The binder, an antibody Fv, covered a surface of the Deinococcus PadR-like family transcriptional regulator where a loop rich in acidic and aromatic side chains lay beside helices bearing small hydrophobic and polar ones. All structures and binding effects described here were computed, and none was measured.

The target sequence was: MPPRMTPQTIAVLLALAQDFDHDHYGFDLLRQTGLQSGTVYPALIRLETHGLVRHFWEEIDPTQAGRPRRRLYRLTASGIELARQLQGRQTGQGVGALA

The starting design was: VH: EVQLVQSGPELKKPGASVKVSCKASGYTSTIYIMNWVRQAPGQGLEWMGWIRVHNGKPTYADDFKGRFVFSLDTSVSTAYLQISSLKAEDTAVYYCERYFRSSNWGQGTLVTVSS VL: DIQVTQSPSSLSASVGDRVTITCITSTDTVSFVNWYQQKPGKVPKLLISGLNKLQPGVPSRFSGSGSGTDFTLTISSLQPEDVATYYCLQRSPTLYTFGQGTKVEIK

Predicted starting complex, target first:
Amino acid sequence: MPPRMTPQTIAVLLALAQDFDHDHYGFDLLRQTGLQSGTVYPALIRLETHGLVRHFWEEIDPTQAGRPRRRLYRLTASGIELARQLQGRQTGQGVGALA
Amino acid sequence: EVQLVQSGPELKKPGASVKVSCKASGYTSTIYIMNWVRQAPGQGLEWMGWIRVHNGKPTYADDFKGRFVFSLDTSVSTAYLQISSLKAEDTAVYYCERYFRSSNWGQGTLVTVSS
Amino acid sequence: DIQVTQSPSSLSASVGDRVTITCITSTDTVSFVNWYQQKPGKVPKLLISGLNKLQPGVPSRFSGSGSGTDFTLTISSLQPEDVATYYCLQRSPTLYTFGQGTKVEIK
């Protein structure tokens, strides 16, 4: 049973799905979606709680890099499948479907 | 603008090794993957595998496990493909391809393996 | 092992014709399909990613569709500059696979 999805949560999911084979910083998802951090990070938590996203830490040495490690995010297999389903529906609605 | 510049053509004998370089420029993030793609003369494209730039972890297609090694030197923004124990059937153009939302291809490196 | 079969392997059509190229995967596991164009003597170029996302600068006559194991690239009105070999790429979390290619020519 798929989780309840707001338009903003769907936007985050689809942004991850466009590049499902990459690891994503949360701040890149802000730029990619145009959403604020107060929206993107709760959406990531919701997606992770439902097993659709996984996070992990960068493999850097913070002392050598001169900064703390950042979280990275990637879709799970279930997340990719849901994104495929939603991408088909969203594209099928056509431009301006919200009007 | 993202650019990928590969090393020049190589002529090798069977049993030798070759190292193809792919230097990336115009890119400020390390979250992309670098694909390696082979195209033998007159043949189609063949995906060899990728390397994740931010952690240097490679993934190889089954047919490319063994003699093919992907690596990075992040200090000079360069990815490498090393092929050991070269065989005649390794004769091909080898492409690097950066994929992150869009696709950028290196110009290709012809490796010729002949006696 | 995921196999990807394109059909036809080659085709010849007239300027203005609608052209379709089919890409069939061996499993219905989750994957996205990219479409690439390679003109003679040139490096490949990404046309469509993710299923149906047209890349910037690619003419709107190109479109992608499909679901499950069946995916299609359509050229709505073939133009002389579309002479090329077209490849689908199946993308999955663990591996990529190219189709064998479809050579498109003008009659």

Numbering ran sequentially along each chain, without an antibody scheme. In the starting model, the heavy chain met target Asp19, Asp21, His22, Asp23 and Tyr25 in the loop, and Gln32 beyond it. The light chain gathered around target Phe20 and Asp21 and reached Ala17, Gln18, Ile80 and Arg84 on the helices.

The first candidate carried light-chain S31W in CDR-L1, where serine only grazed target Arg84. It came out level with the starting design in the prediction and was set aside. Tryptophan hydrogen-bonded to the backbone of target Ala17 and lay against Ala17, Phe20, Ala83, Arg84 and Gln87. These contacts did not explain the lack of benefit.

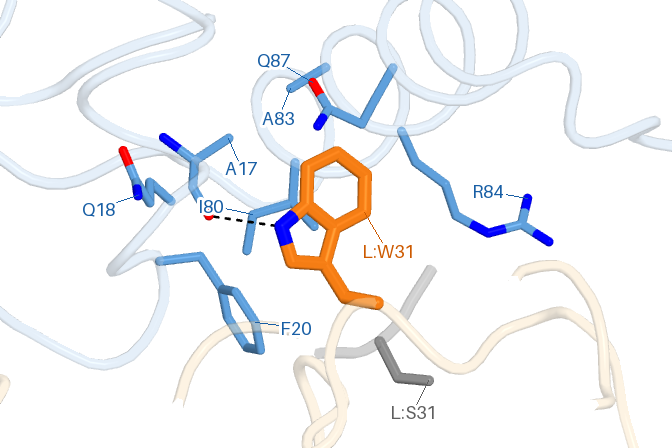
Light-chain S31W is shown with the old binder laid onto the new pose, the old side chain gray, the new one orange, and target residues including Ala17, Phe20 and Arg84 blue. Each close-up shows one of several predicted models, with close polar atoms joined by dashes; only those that persist from model to model count as bonds in the text.

Heavy-chain I33H changed a CDR-H1 residue that rested on target His22. The prediction placed it about even with the start, and isoleucine stayed. Histidine kept that contact and added packing and a backbone hydrogen bond at target Asp21. The cost of partly burying a polar ring may have offset the new bond.

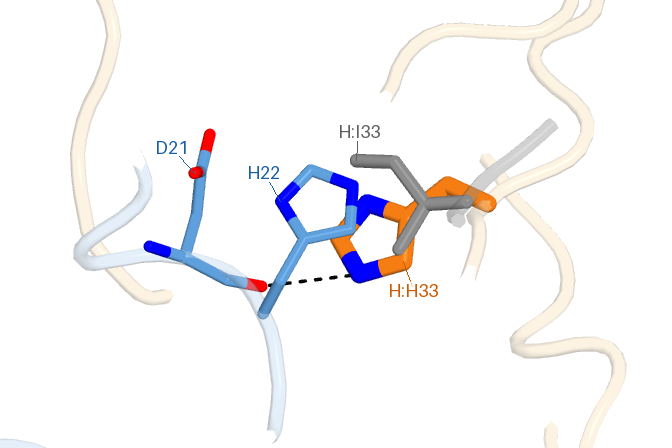
Heavy-chain I33H is shown beside target Asp21 and His22.

Light-chain Y96F removed the hydroxyl from a CDR-L3 tyrosine that touched and hydrogen-bonded to target Asp21. This candidate came out behind in the prediction. No reliable pose was obtained, but the loss of a hydrogen-bond donor beside the carboxylate was a likely cause.

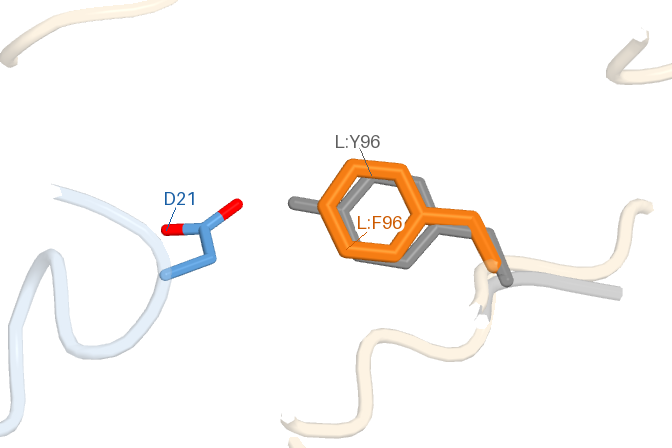
Light-chain Y96F is shown with target Asp21.

Light-chain G50T and L51F were made together in CDR-L2, where neither original residue had consistent contact with the target. The pair came out ahead in the prediction and became the running best. Light-chain Thr50 lay against target Gln18 and bonded to its backbone, while light-chain Phe51 covered target Leu14, Ala17, Ala83, Gln87 and Leu98. Light-chain Ser49 also gained a hydrogen bond to target Gln18, although other light-chain contacts with target Ala17 and Ile80 lapsed. Engaging an idle loop with a largely hydrophobic patch probably helped, but this candidate alone could not apportion the credit.

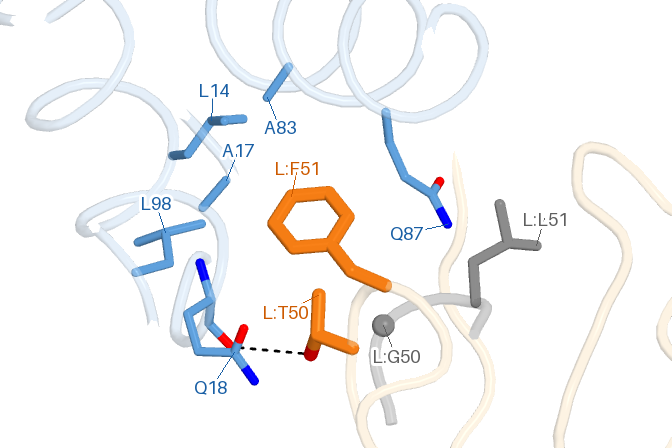
Light-chain G50T and L51F are shown among target Leu14, Ala17, Gln18, Ala83, Gln87 and Leu98.

Light-chain F51A cut the ring on that patch back to a methyl group. In the prediction it fell behind the running best. Alanine made no lasting contact, and the bond from light-chain Ser49 to target Gln18 disappeared, though hydrogen bonds formed elsewhere. Since light-chain Thr50 was still present, the result suggested that the ring contributed in its own right.

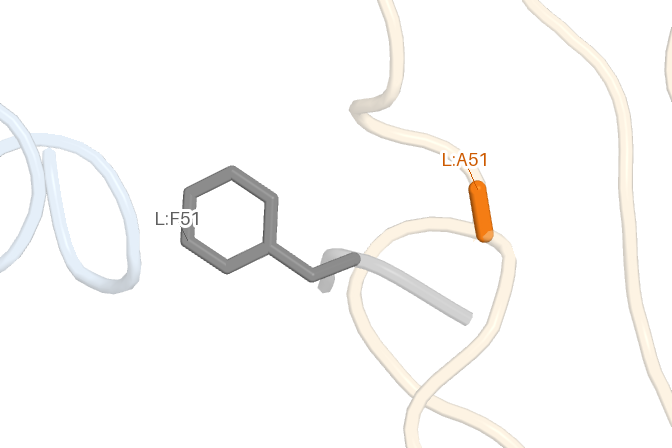
Light-chain F51A is shown with the old binder laid onto the new pose and no target residue near enough to draw.

Heavy-chain I31F was combined with light-chain N52S. The isoleucine, in CDR-H1, had leaned on target Tyr25, and the asparagine, in CDR-L2, had only brushed target Gln87. The predicted standing hardly changed, and neither replacement was kept. Phenylalanine reached target Leu72 as well as Tyr25, while serine made no stable contact. Extra bulk at heavy-chain position 31 seemed to offer little, unless the two changes cancelled.

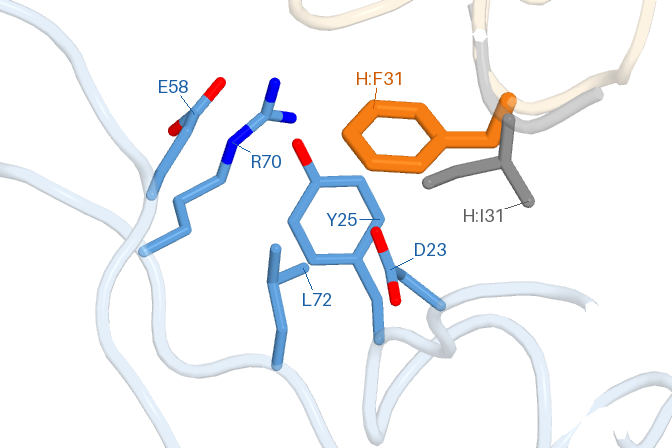
Heavy-chain I31F is shown near target Asp23, Tyr25 and Leu72.

Heavy-chain R52D reversed the charge of a CDR-H2 arginine that bonded to the backbone of target Asp21 while lying near the similarly charged target Arg74. It came out far behind in the prediction. Aspartate lost the backbone bond and sat close to target Asp23, which lost its hydrogen bond with heavy-chain His54. Light-chain bonds also shifted from target Gln18 to Gln87. The replacement apparently traded one repulsion for another and gave up a useful donor.

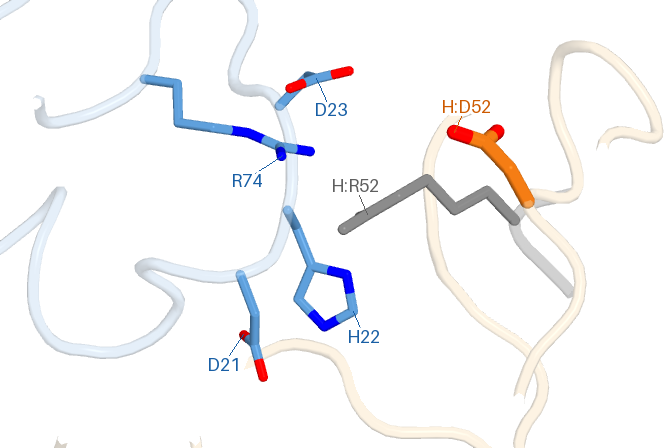
Heavy-chain R52D is shown with target Asp21, His22, Asp23 and Arg74.

Light-chain F32Y and R91N altered two residues resting on target Phe20. The CDR-L1 phenylalanine also touched target Arg84, and the CDR-L3 arginine formed a salt bridge with target Asp21. The prediction put this candidate far behind. The binder adopted a different pose, with tyrosine against target Tyr25, Phe27 and Asp28, hydrogen-bonded to the last, and asparagine bonded to target Arg31. Losing the salt bridge may have unseated the original arrangement, although the two effects could not be separated.

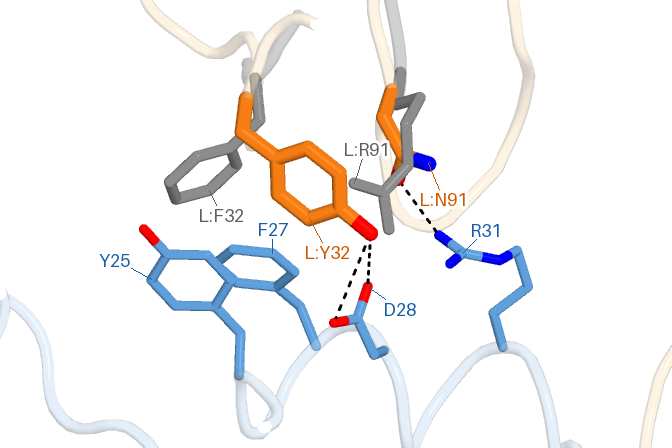
Light-chain F32Y and R91N are shown with target Tyr25, Phe27, Asp28 and Arg31, the old binder laid onto the new pose.

Light-chain R91W changed only the arginine that engaged target Phe20 and Asp21. The candidate landed far behind in the prediction, and its pose was uncertain. Tryptophan offered ample surface but no positive charge, which suggested that bulk could not stand in for the salt bridge. The rigid ring may also have fitted poorly.

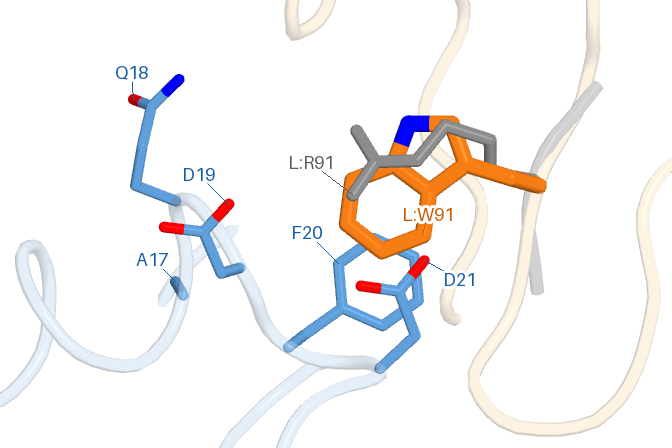
Light-chain R91W is laid onto the earlier design's pose near target Gln18, Phe20 and Asp21.

Light-chain R91G removed that side chain from beside target Phe20 and Asp21 altogether. This too came out far behind in the prediction, with no dependable placement on the target. Neither a large side chain nor its absence had served, so arginine's combination of a long packing stem and a charged tip probably mattered.

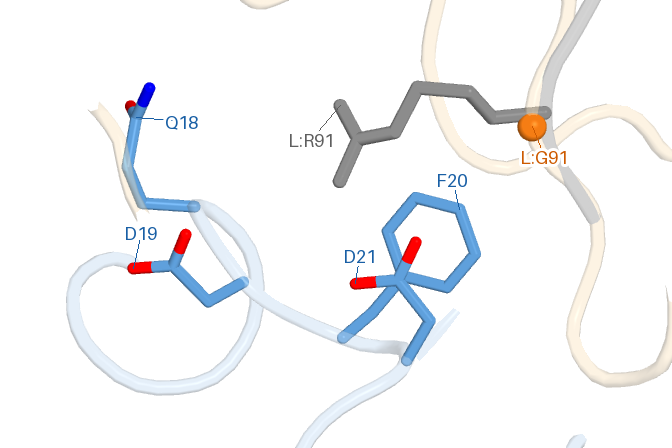
Light-chain R91G is laid onto the earlier design's pose beside target Gln18, Asp19, Phe20 and Asp21.

Light-chain F51I put a branched aliphatic residue in place of the ring on the patch around target Leu14, Ala17 and Ala83. It trailed the running best in the prediction. Like alanine and the original leucine, isoleucine held no persistent contact, and light-chain Ser49 again lost its bond to target Gln18. Hydrophobicity alone seemed insufficient without the reach and flat face of phenylalanine.

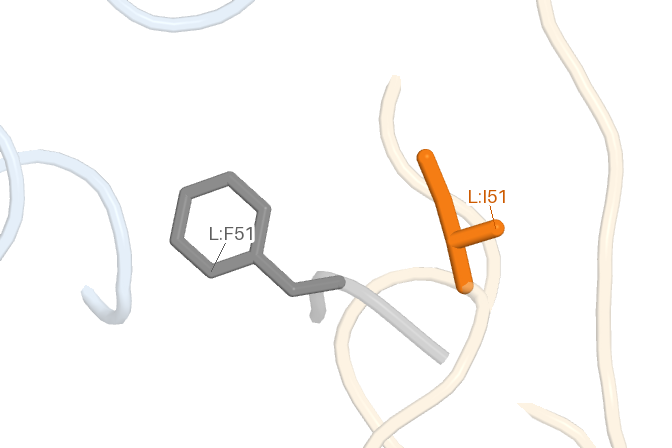
Light-chain F51I is shown with the old binder laid onto the new pose and no target residue within drawing range.

Heavy-chain I33P introduced proline where isoleucine lay against target His22. The predicted result was behind the running best. Proline still touched that histidine, but heavy-chain Tyr99 lost its backbone bond to it, and heavy-chain Phe100 came away from target Asp19 and His22. The constrained backbone may have disturbed the neighbouring CDR-H3, a cost that new contacts elsewhere apparently did not repay.

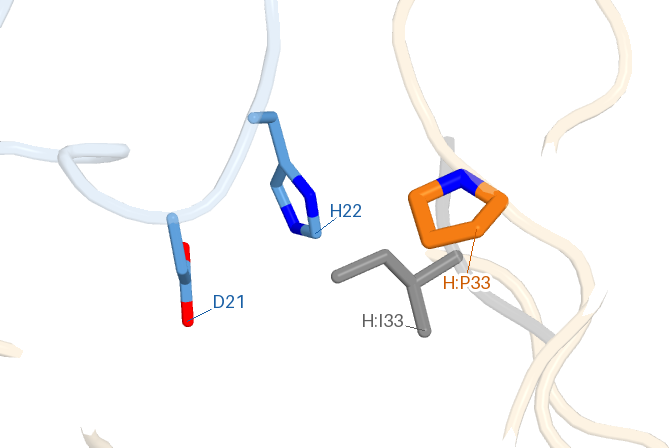
Heavy-chain I33P is shown next to target Asp21 and His22.

Heavy-chain F100Y added a hydroxyl to the CDR-H3 ring that sat on target Asp19 and His22. It came out ahead in the prediction and was carried forward in the running best. Tyrosine preserved the packing and hydrogen-bonded to target Gln32. A polar tip on an otherwise unchanged ring plausibly suited this polar edge of the site.

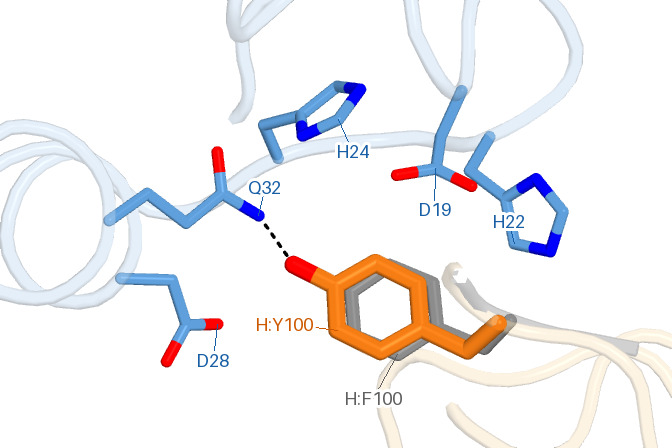
Heavy-chain F100Y is shown among target Asp19, His22, His24, Asp28 and Gln32.

Light-chain F32E placed a carboxylate where the ring touched target Phe20, Ile80 and Arg84. In the prediction the candidate dropped far behind. No pose could be assigned with confidence. Glutamate presumably sacrificed hydrophobic packing and brought negative charge near the acidic loop, outweighing any attraction to target Arg84.

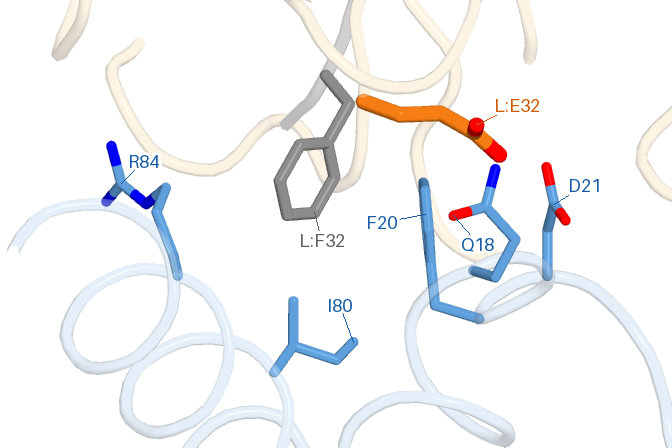
Light-chain F32E is laid onto the earlier design's pose near target Phe20, Asp21, Ile80 and Arg84.

Heavy-chain Y100S and R101N shortened adjacent CDR-H3 residues. The tyrosine had covered target Asp19 and His22 and bonded to Gln32, while the arginine had touched target Gln32 and bonded through its own backbone to Asp19. The pair came out behind in the prediction. Serine scarcely reached the target, and asparagine retained only the backbone bond. Lost packing was the likely cost, though either position could have been responsible.

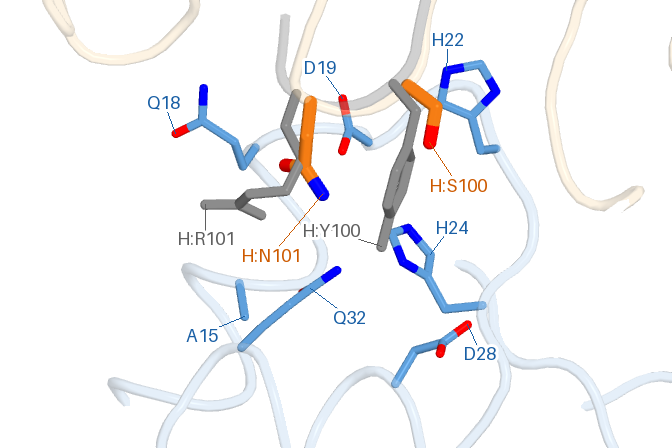
Heavy-chain Y100S and R101N are shown with target residues including Asp19, His22 and Gln32.

Heavy-chain Y100R, at the same ring over target Asp19 and His22, was paired with light-chain S92N, at a CDR-L3 serine that skimmed target Phe20 and Asp21. The prediction left this candidate behind the running best. Arginine kept contact with target His22 and formed a salt bridge with Asp28, but gave up Asp19 and Gln32; asparagine only grazed target Phe20. A new charge pair seemed not to make up for the ring, although the light-chain change may have contributed.

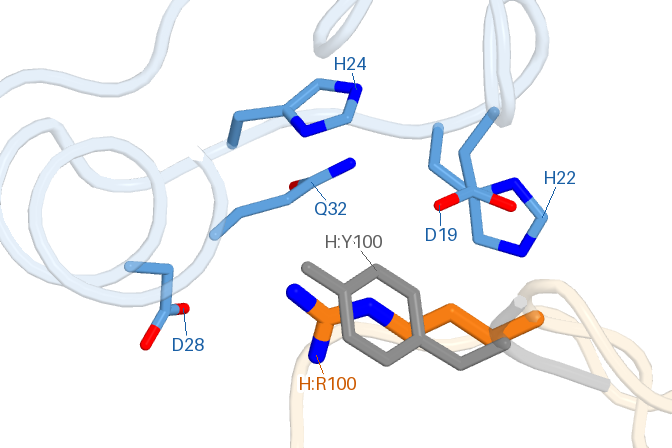
Heavy-chain Y100R is shown near target Asp19, His22, Asp28 and Gln32.

Light-chain S49Y enlarged a framework residue, just before CDR-L2, that hydrogen-bonded to target Gln18. It finished behind in the prediction. Tyrosine lay against that glutamine without bonding to it. Despite some new contacts elsewhere, light-chain Thr50 lost its bond to the backbone of target Gln18, and light-chain Phe51 left target Leu14 and Ala17. The larger residue probably pushed CDR-L2 out of its seat.

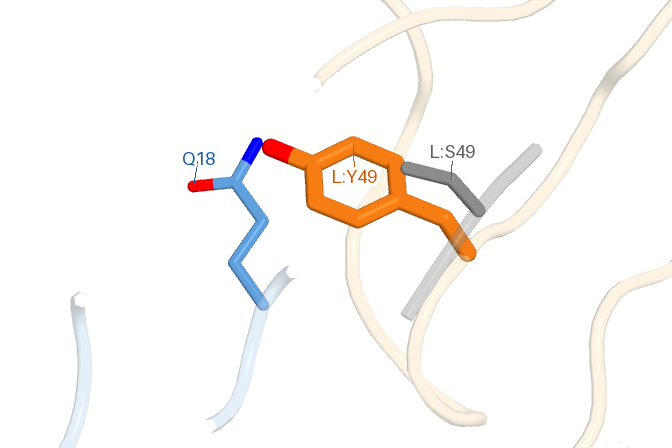
Light-chain S49Y is shown beside target Gln18.

Heavy-chain I31G removed a CDR-H1 side chain that by then rested on target Asp23, His24 and Tyr25. This candidate came out ahead in the prediction and became the running best. Glycine itself made only marginal contact, but heavy-chain Ser29 bonded to target Asp28, heavy-chain Thr30 bonded to target Tyr25, and heavy-chain His54 reached target Leu72. Less bulk or greater backbone freedom may have let the neighbours settle closer, consistent with the lack of gain when phenylalanine occupied this position.

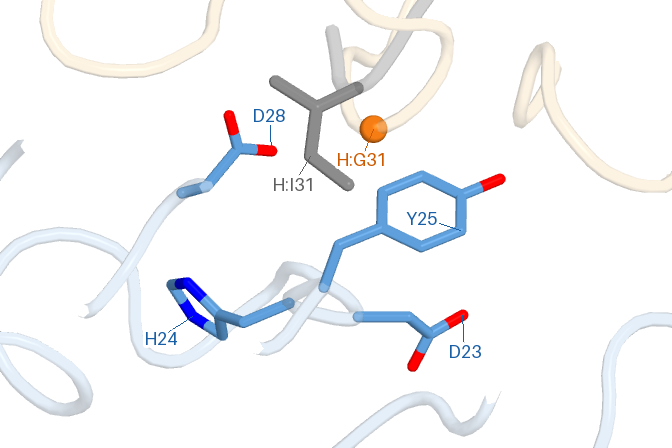
Heavy-chain I31G is shown with target Asp23, His24, Tyr25 and Asp28.

That candidate was the best overall and came out far ahead of the starting design in the prediction, with a confidently modelled interface. It carried heavy-chain I31G and F100Y and light-chain G50T and L51F.

Its sequence was: VH: EVQLVQSGPELKKPGASVKVSCKASGYTSTGYIMNWVRQAPGQGLEWMGWIRVHNGKPTYADDFKGRFVFSLDTSVSTAYLQISSLKAEDTAVYYCERYYRSSNWGQGTLVTVSS VL: DIQVTQSPSSLSASVGDRVTITCITSTDTVSFVNWYQQKPGKVPKLLISTFNKLQPGVPSRFSGSGSGTDFTLTISSLQPEDVATYYCLQRSPTLYTFGQGTKVEIK

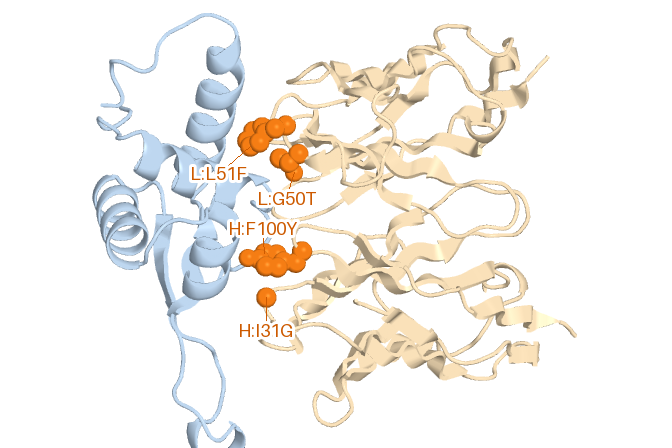
The whole final complex is shown with the target pale blue, the binder pale orange, and side chains that differ from the start as orange spheres.

The predictions favored a binder that met the target's acidic loop with positive charge and hydrogen-bond donors. Target Asp21 was central, engaged at its charge by light-chain Arg91, through a hydrogen bond by light-chain Tyr96, and at its backbone by heavy-chain Arg52. Aromatic rings were favored around this core: light-chain Phe32 against target Phe20, Ile80 and Arg84, light-chain Phe51 on the helical patch around target Ala17 and Ala83, and heavy-chain Tyr100 over target Asp19 and His22. That tyrosine bonded to target His24 in the final model, in place of Gln32, so its hydroxyl may have mattered more than any particular partner. Small residues suited heavy-chain position 31 and light-chain position 49, apparently leaving room for neighbours such as heavy-chain Thr30 and light-chain Thr50 to form hydrogen bonds.

The predictions disfavored removing the partners of target Asp21, placing acidic residues at heavy-chain position 52 or light-chain position 32, and exchanging the interface rings for non-aromatic side chains. Proline at heavy-chain position 33 and bulk at light-chain position 49 were also costly. Added contacts alone did not ensure better predicted binding, and a replacement's effect on its neighbours appeared to count as much as what it touched itself.